A tryptophan on a strand of the target, a putative antigen 5 protein, lies in the middle of the site where a 91-residue minibinder rests its first strand and its helix. All structures and binding effects described here are computed, and none is measured.

Target sequence: MLDWHNYYRRQRATPPLRYNYNLQAWAQQWAERLALYDVIEHRPPQPDPYNRMGENIYWMTLTKPNFVPSEREVTTLWYNEIHKYNYRNPWYSPQTSHFTQMVWKATTLVGCGYARSHYSGTTYVVCNYWPQGNIHGEFANNVR

Starting binder: DPDDPVNPDGDVLLLRDRIRIGDRLYIVRAWARPDEDAGTLDISLRYYLETDPGNETEALSVRIPLDTSDEFIAIAANALSHDLYADILAQ

That tryptophan is the target's W59. Every edit is to the binder, and each mutant is made from and compared with the incumbent, the best design so far.

Is predicted binding enhanced by N78I? No, it is greatly diminished. The binder's helix residue N78 hydrogen-bonds to target Y58 and the backbone of W59, and rests against M60. With isoleucine, no reliable binding arrangement emerges, probably because its side chain cannot form those bonds.

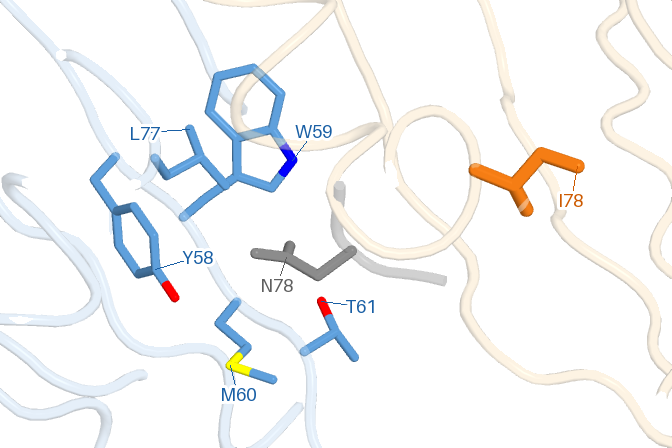
N78I is overlaid on the earlier pose near target Y58, W59 and M60, with the old side chain gray, the new one orange and target residues blue. Dashes in these pictures mark polar contacts in a single prediction; the description keeps to bonds found in a majority of the models.

Could A74M cost the binder some of its predicted grip? No, the grip stays about as before. This helix alanine only grazes target M60, whereas methionine lies against target L62 with no evident benefit. The edit is dropped.

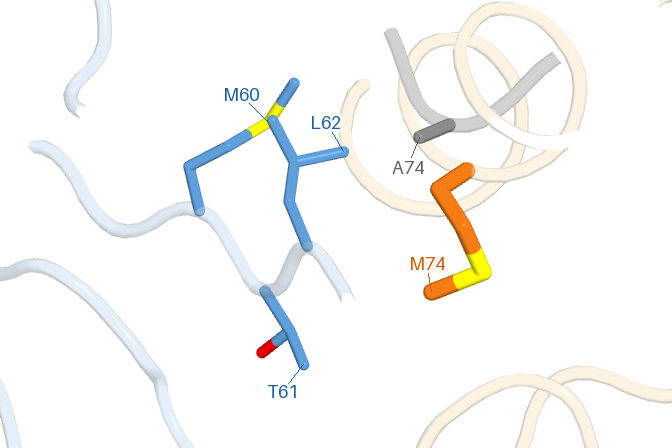
A74M is shown with target M60, T61 and L62.

Is the mutant with D1Q, R16Y and R18K expected to bind more tightly than the incumbent? No, predicted binding is weaker. Binder loop position 1 still lacks a steady contact, and strand position 16 still grazes target T61. Like the arginine, binder K18 meets target V39 and pairs with the backbone of I40. The contacts do not explain the loss.

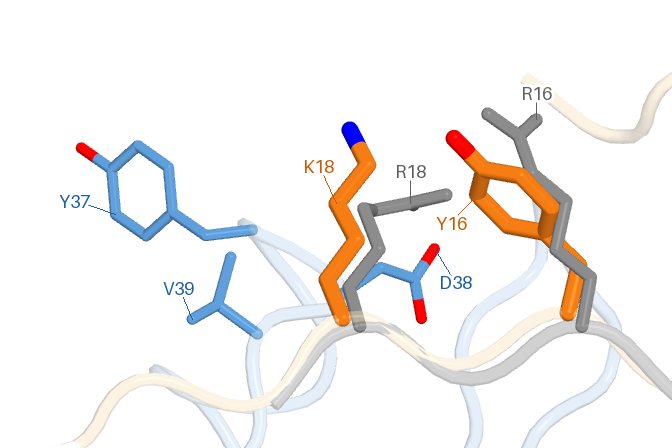
R18K and R16Y are shown with target Y37, D38 and V39.

Before D4N goes on the order sheet, is it predicted to hurt binding? No, it is essentially neutral. Neither side chain at this binder loop position steadily touches the target, and the incumbent stays.

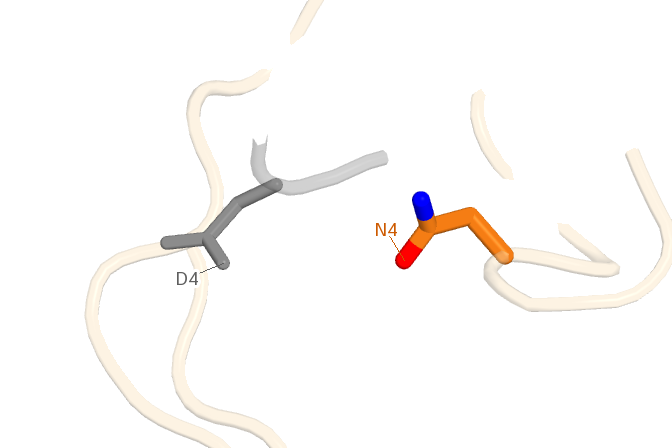
D4N is shown with the old binder laid onto the new pose and no target residue near enough to draw.

Does E71M enhance modelled binding? No, it is essentially unaltered. Glutamate and methionine both lean from the binder's helix onto target F67, suggesting that this contact does not need the charge. The edit is not kept.

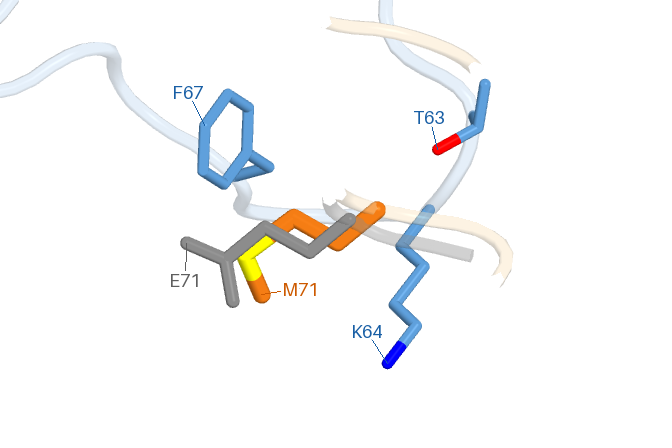
E71M is shown with target T63, K64 and F67.

Could L25Y, D83Y and Y85R together cost the binder some grip? Yes, the predicted grip loosens sharply, and the mutant cannot be placed with confidence. In the incumbent, second-strand L25 grazes target V39, while on the helix D83 forms a salt bridge with target K84 and Y85 lies against target W59. Losing the charge pair or the aromatic contact could matter, but their effects are not separated here.

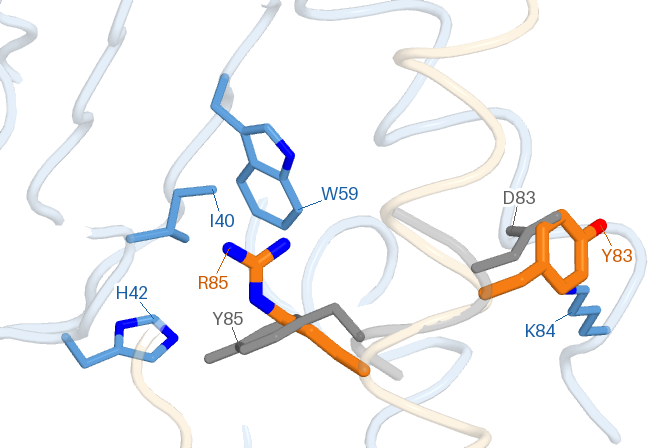
D83Y and Y85R are overlaid on the earlier pose near target I40, H42, W59 and K84.

Does the mutant with R18N, R20M and E71N bind more tightly in the prediction? No, it is far weaker, with no dependable fit. The binder's strand arginines pair with the backbone of target I40, with R18 against target V39 and R20 salt-bridged to target E41. Binder E71 touches target F67. Shorter, uncharged replacements may weaken these contacts, though no single edit can be blamed.

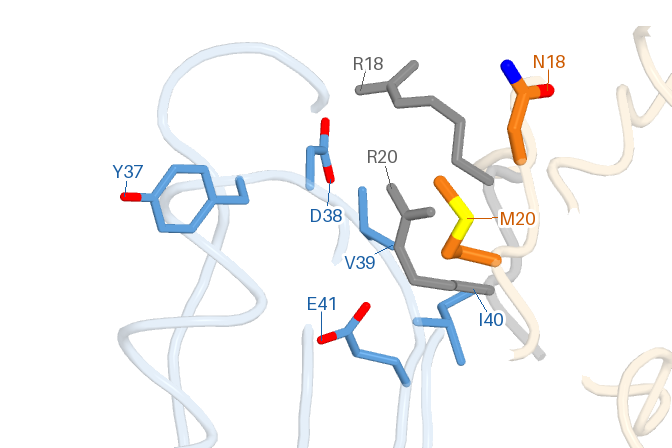
R18N and R20M are overlaid on the earlier pose near target V39, I40 and E41.

Before H82Q is ordered, is it expected to hurt binding? Yes, predicted binding suffers. On the binder's helix, H82 nestles against target Y58, W59 and L77 and hydrogen-bonds to the W59 backbone. Glutamine keeps that bond but loses L77, which suggests that the ring fills this space better.

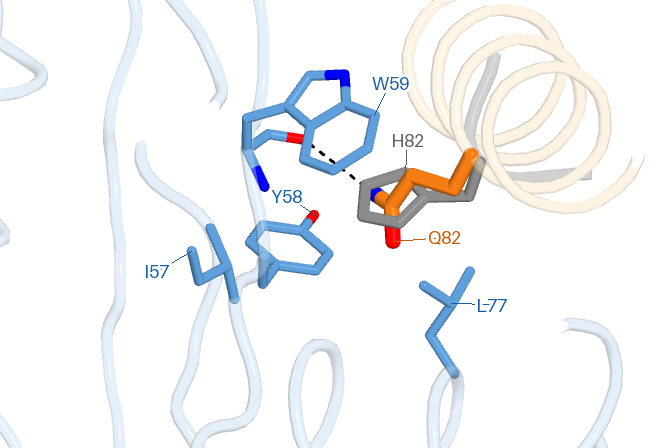
H82Q is shown with target I57, Y58, W59 and L77.

Is computed binding enhanced by R20K, E71L and L89F? No, it is greatly diminished, and the binder's placement becomes uncertain. In the incumbent, strand residue R20 pairs with target E41, while helix residues E71 and L89 touch target F67 and P94, respectively. Lysine's shorter reach or phenylalanine's bulk might interfere, but the cause is unresolved.

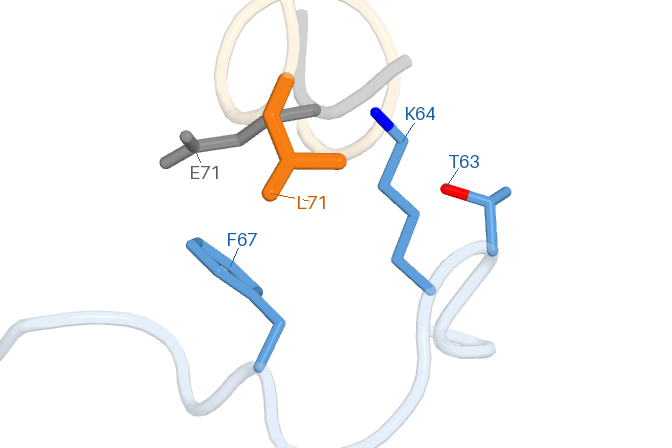
E71L is shown with target T63, K64 and F67.

Could F72G cost the binder some grip? No, the predicted grip tightens, and this mutant becomes the incumbent. Neither residue at this helix position steadily touches the target. Elsewhere, binder A86 gains contact with target P94, and binder I75 loses target M60. Removing the ring may let the helix settle differently, though no direct contact explains the gain.

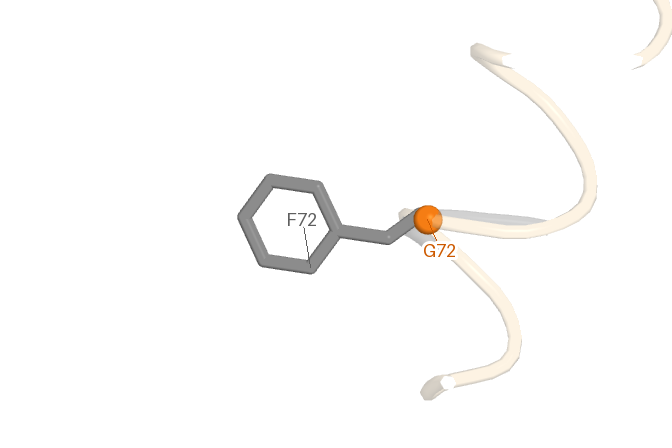
F72G is shown with no target residue near enough to draw.

Is the Y85L mutant predicted to bind more tightly than the incumbent? No, it is weaker. The helix tyrosine spans target I40 and W59, while leucine reaches only W59. Binder S81 also loses its hydrogen bond to target W59, and binder A86 leaves target P94. The broad ring seems to help seat this stretch of helix.

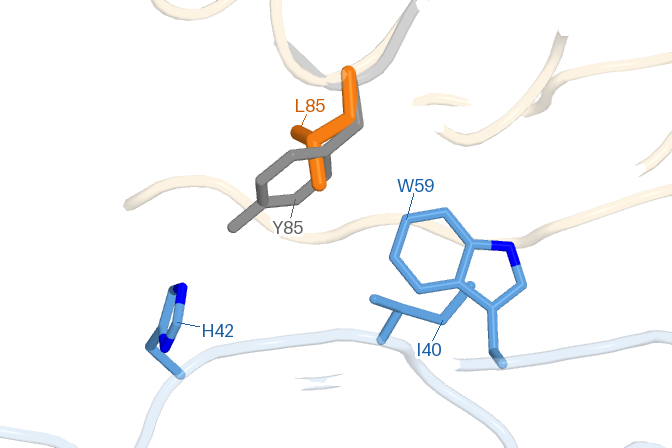
Y85L is shown with target I40, H42 and W59.

If H82D goes on the order sheet, should binding be expected to suffer? Yes, badly, and no convincing complex is predicted. Aspartate is shorter than histidine or glutamine and puts a negative charge where the binder's helix meets target Y58, W59 and L77. That largely nonpolar pocket probably accommodates it poorly.

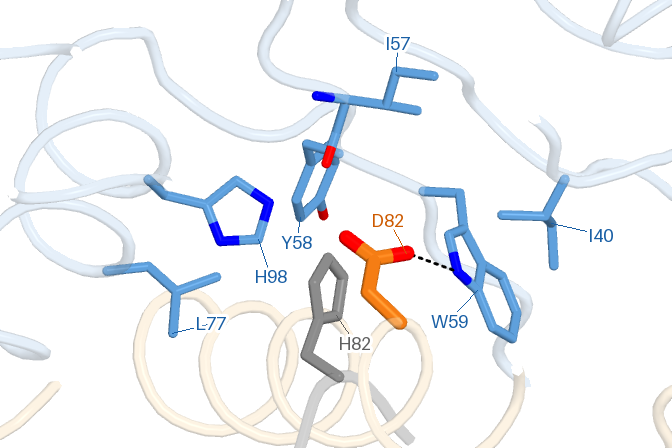
H82D is shown with target residues including Y58, W59 and L77.

Is predicted binding enhanced by D17L? Yes, and the edit joins F72G in the incumbent. On the binder's first strand, aspartate touches target I40 and hydrogen-bonds to W59 and T61. Leucine gives up those bonds and lies against I40 and W59, plausibly a better match for their nonpolar surfaces. Meanwhile, binder N78 switches its hydrogen bond from the backbone of target W59 to that of T61, and binder I75 leaves target E73.

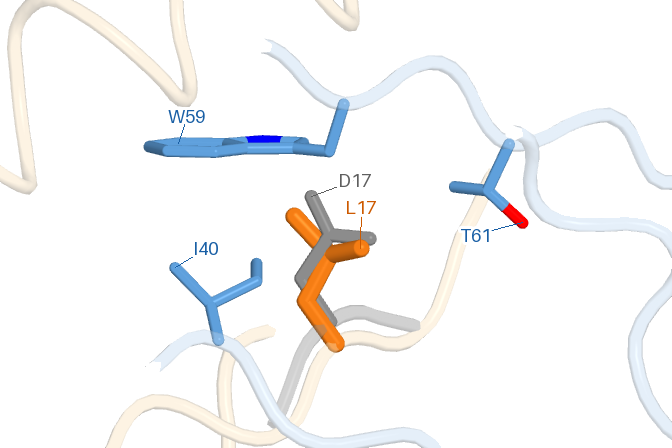
D17L is shown with target I40, W59 and T61.

Could L15F, I19F and R46G loosen the binder's grip? No, the modelled grip tightens, and all three edits are carried forward. On the first strand, F15 rests on target T61, which leucine only grazes, and binder F19 adds target W59 to the existing I40 contact. Third-strand position 46 has no steady contact either way, while binder Y85 gains target H42. The larger rings may cover the site more fully, but no edit is tested alone.

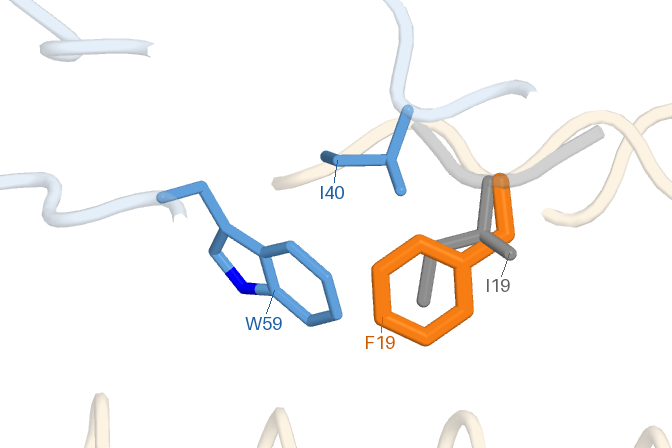
I19F is shown with target I40 and W59.

Does the mutant with L17K, H82Q and D87A bind more tightly than the incumbent? No, predicted binding is weaker. Binder K17 keeps target I40 and W59 and adds a hydrogen bond to T61, but brings charge beside nonpolar surface. On the helix, Q82 loses target Y58, and A87 gives up the hydrogen bond to target Q95. H82Q is unfavorable alone and likely contributes, while the others' shares are unknown.

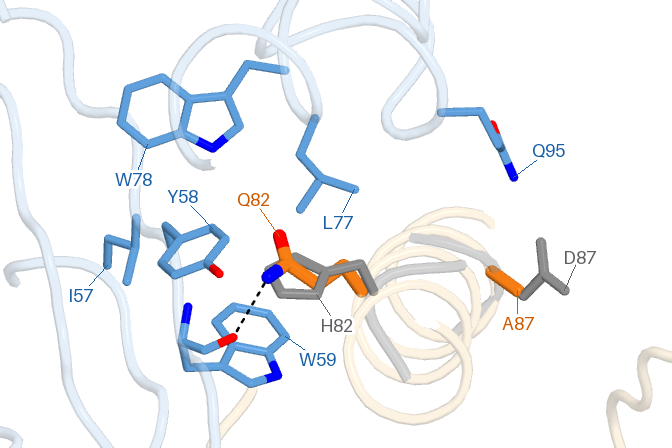
H82Q and D87A are shown with target residues including Y58, W59, L77 and Q95.

Before S81F is ordered, is it predicted to hurt binding? Yes, severely. The small helix serine hydrogen-bonds to target W59. Phenylalanine instead presses on target I40 and W59, while binder L17 loses both and binder F19 loses W59. The new ring appears to crowd the strand out of its place.

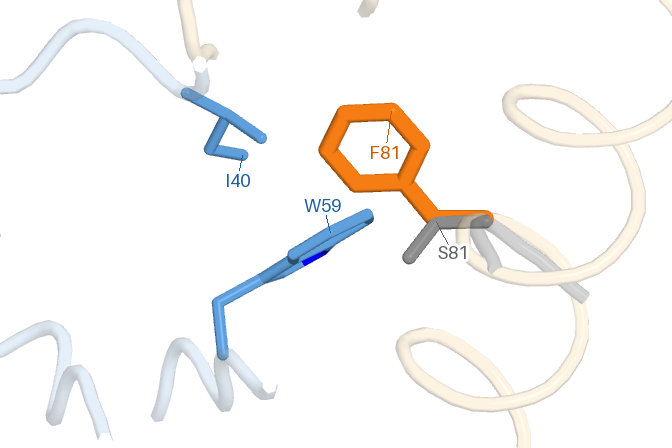
S81F is shown with target I40 and W59.

Is computed binding enhanced by L25Q? No, it is essentially unaltered, and the incumbent stays. The second-strand leucine only brushes target V39, and glutamine makes no lasting contact. Binder R18 also loses a hydrogen bond to the backbone of target Y37, at no evident cost.

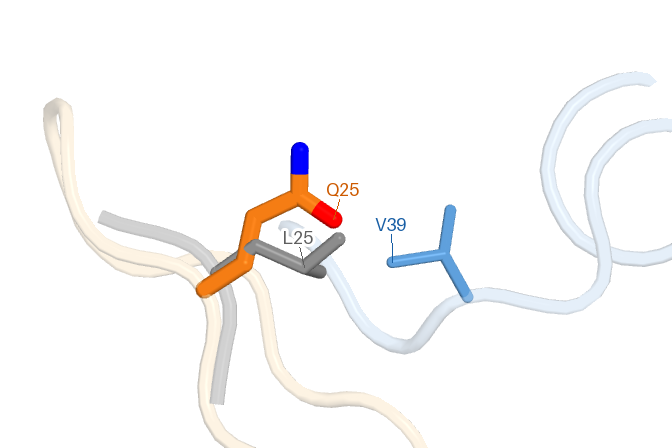
L25Q is shown with target V39.

The best design overall carries L15F, D17L, I19F, R46G and F72G, and is predicted to bind far better than the start, with a confidently modelled interface.

Final binder: DPDDPVNPDGDVLLFRLRFRIGDRLYIVRAWARPDEDAGTLDISLGYYLETDPGNETEALSVRIPLDTSDEGIAIAANALSHDLYADILAQ

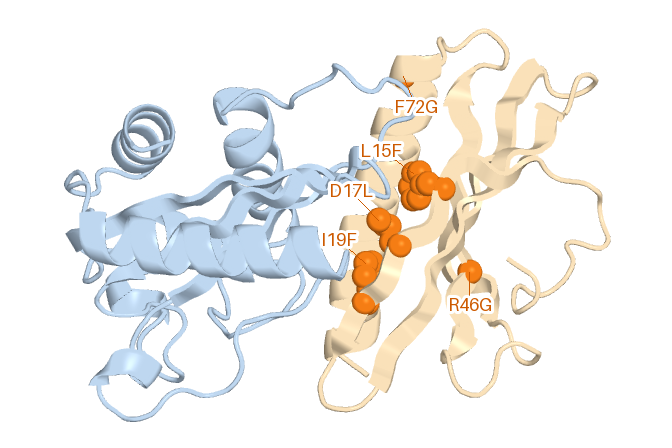
The whole final complex is shown with the target pale blue, the binder pale orange and the side chains that differ from the start as orange spheres.

What does this target want from a binder? The predictions favor a strand and a helix that meet around its W59 and I40. On the binder's strand, they favor nonpolar L17 and, as part of a combined change, aromatic F15 and F19. Binder R18 and R20 remain, pairing with the backbone of target I40, with R20 also bridging to target E41.

On the binder's helix, the predictions favor hydrogen-bonding N78, small polar S81, the rings of H82 and Y85, and glycine over phenylalanine at 72. Binder D83, D87 and L89 meet target K84, Q95 and P94, respectively, although none is tested alone. The changes to avoid in the binder are a nonpolar replacement at 78, bulk at 81, loss of the ring at 82 or 85, and especially a negative charge at 82.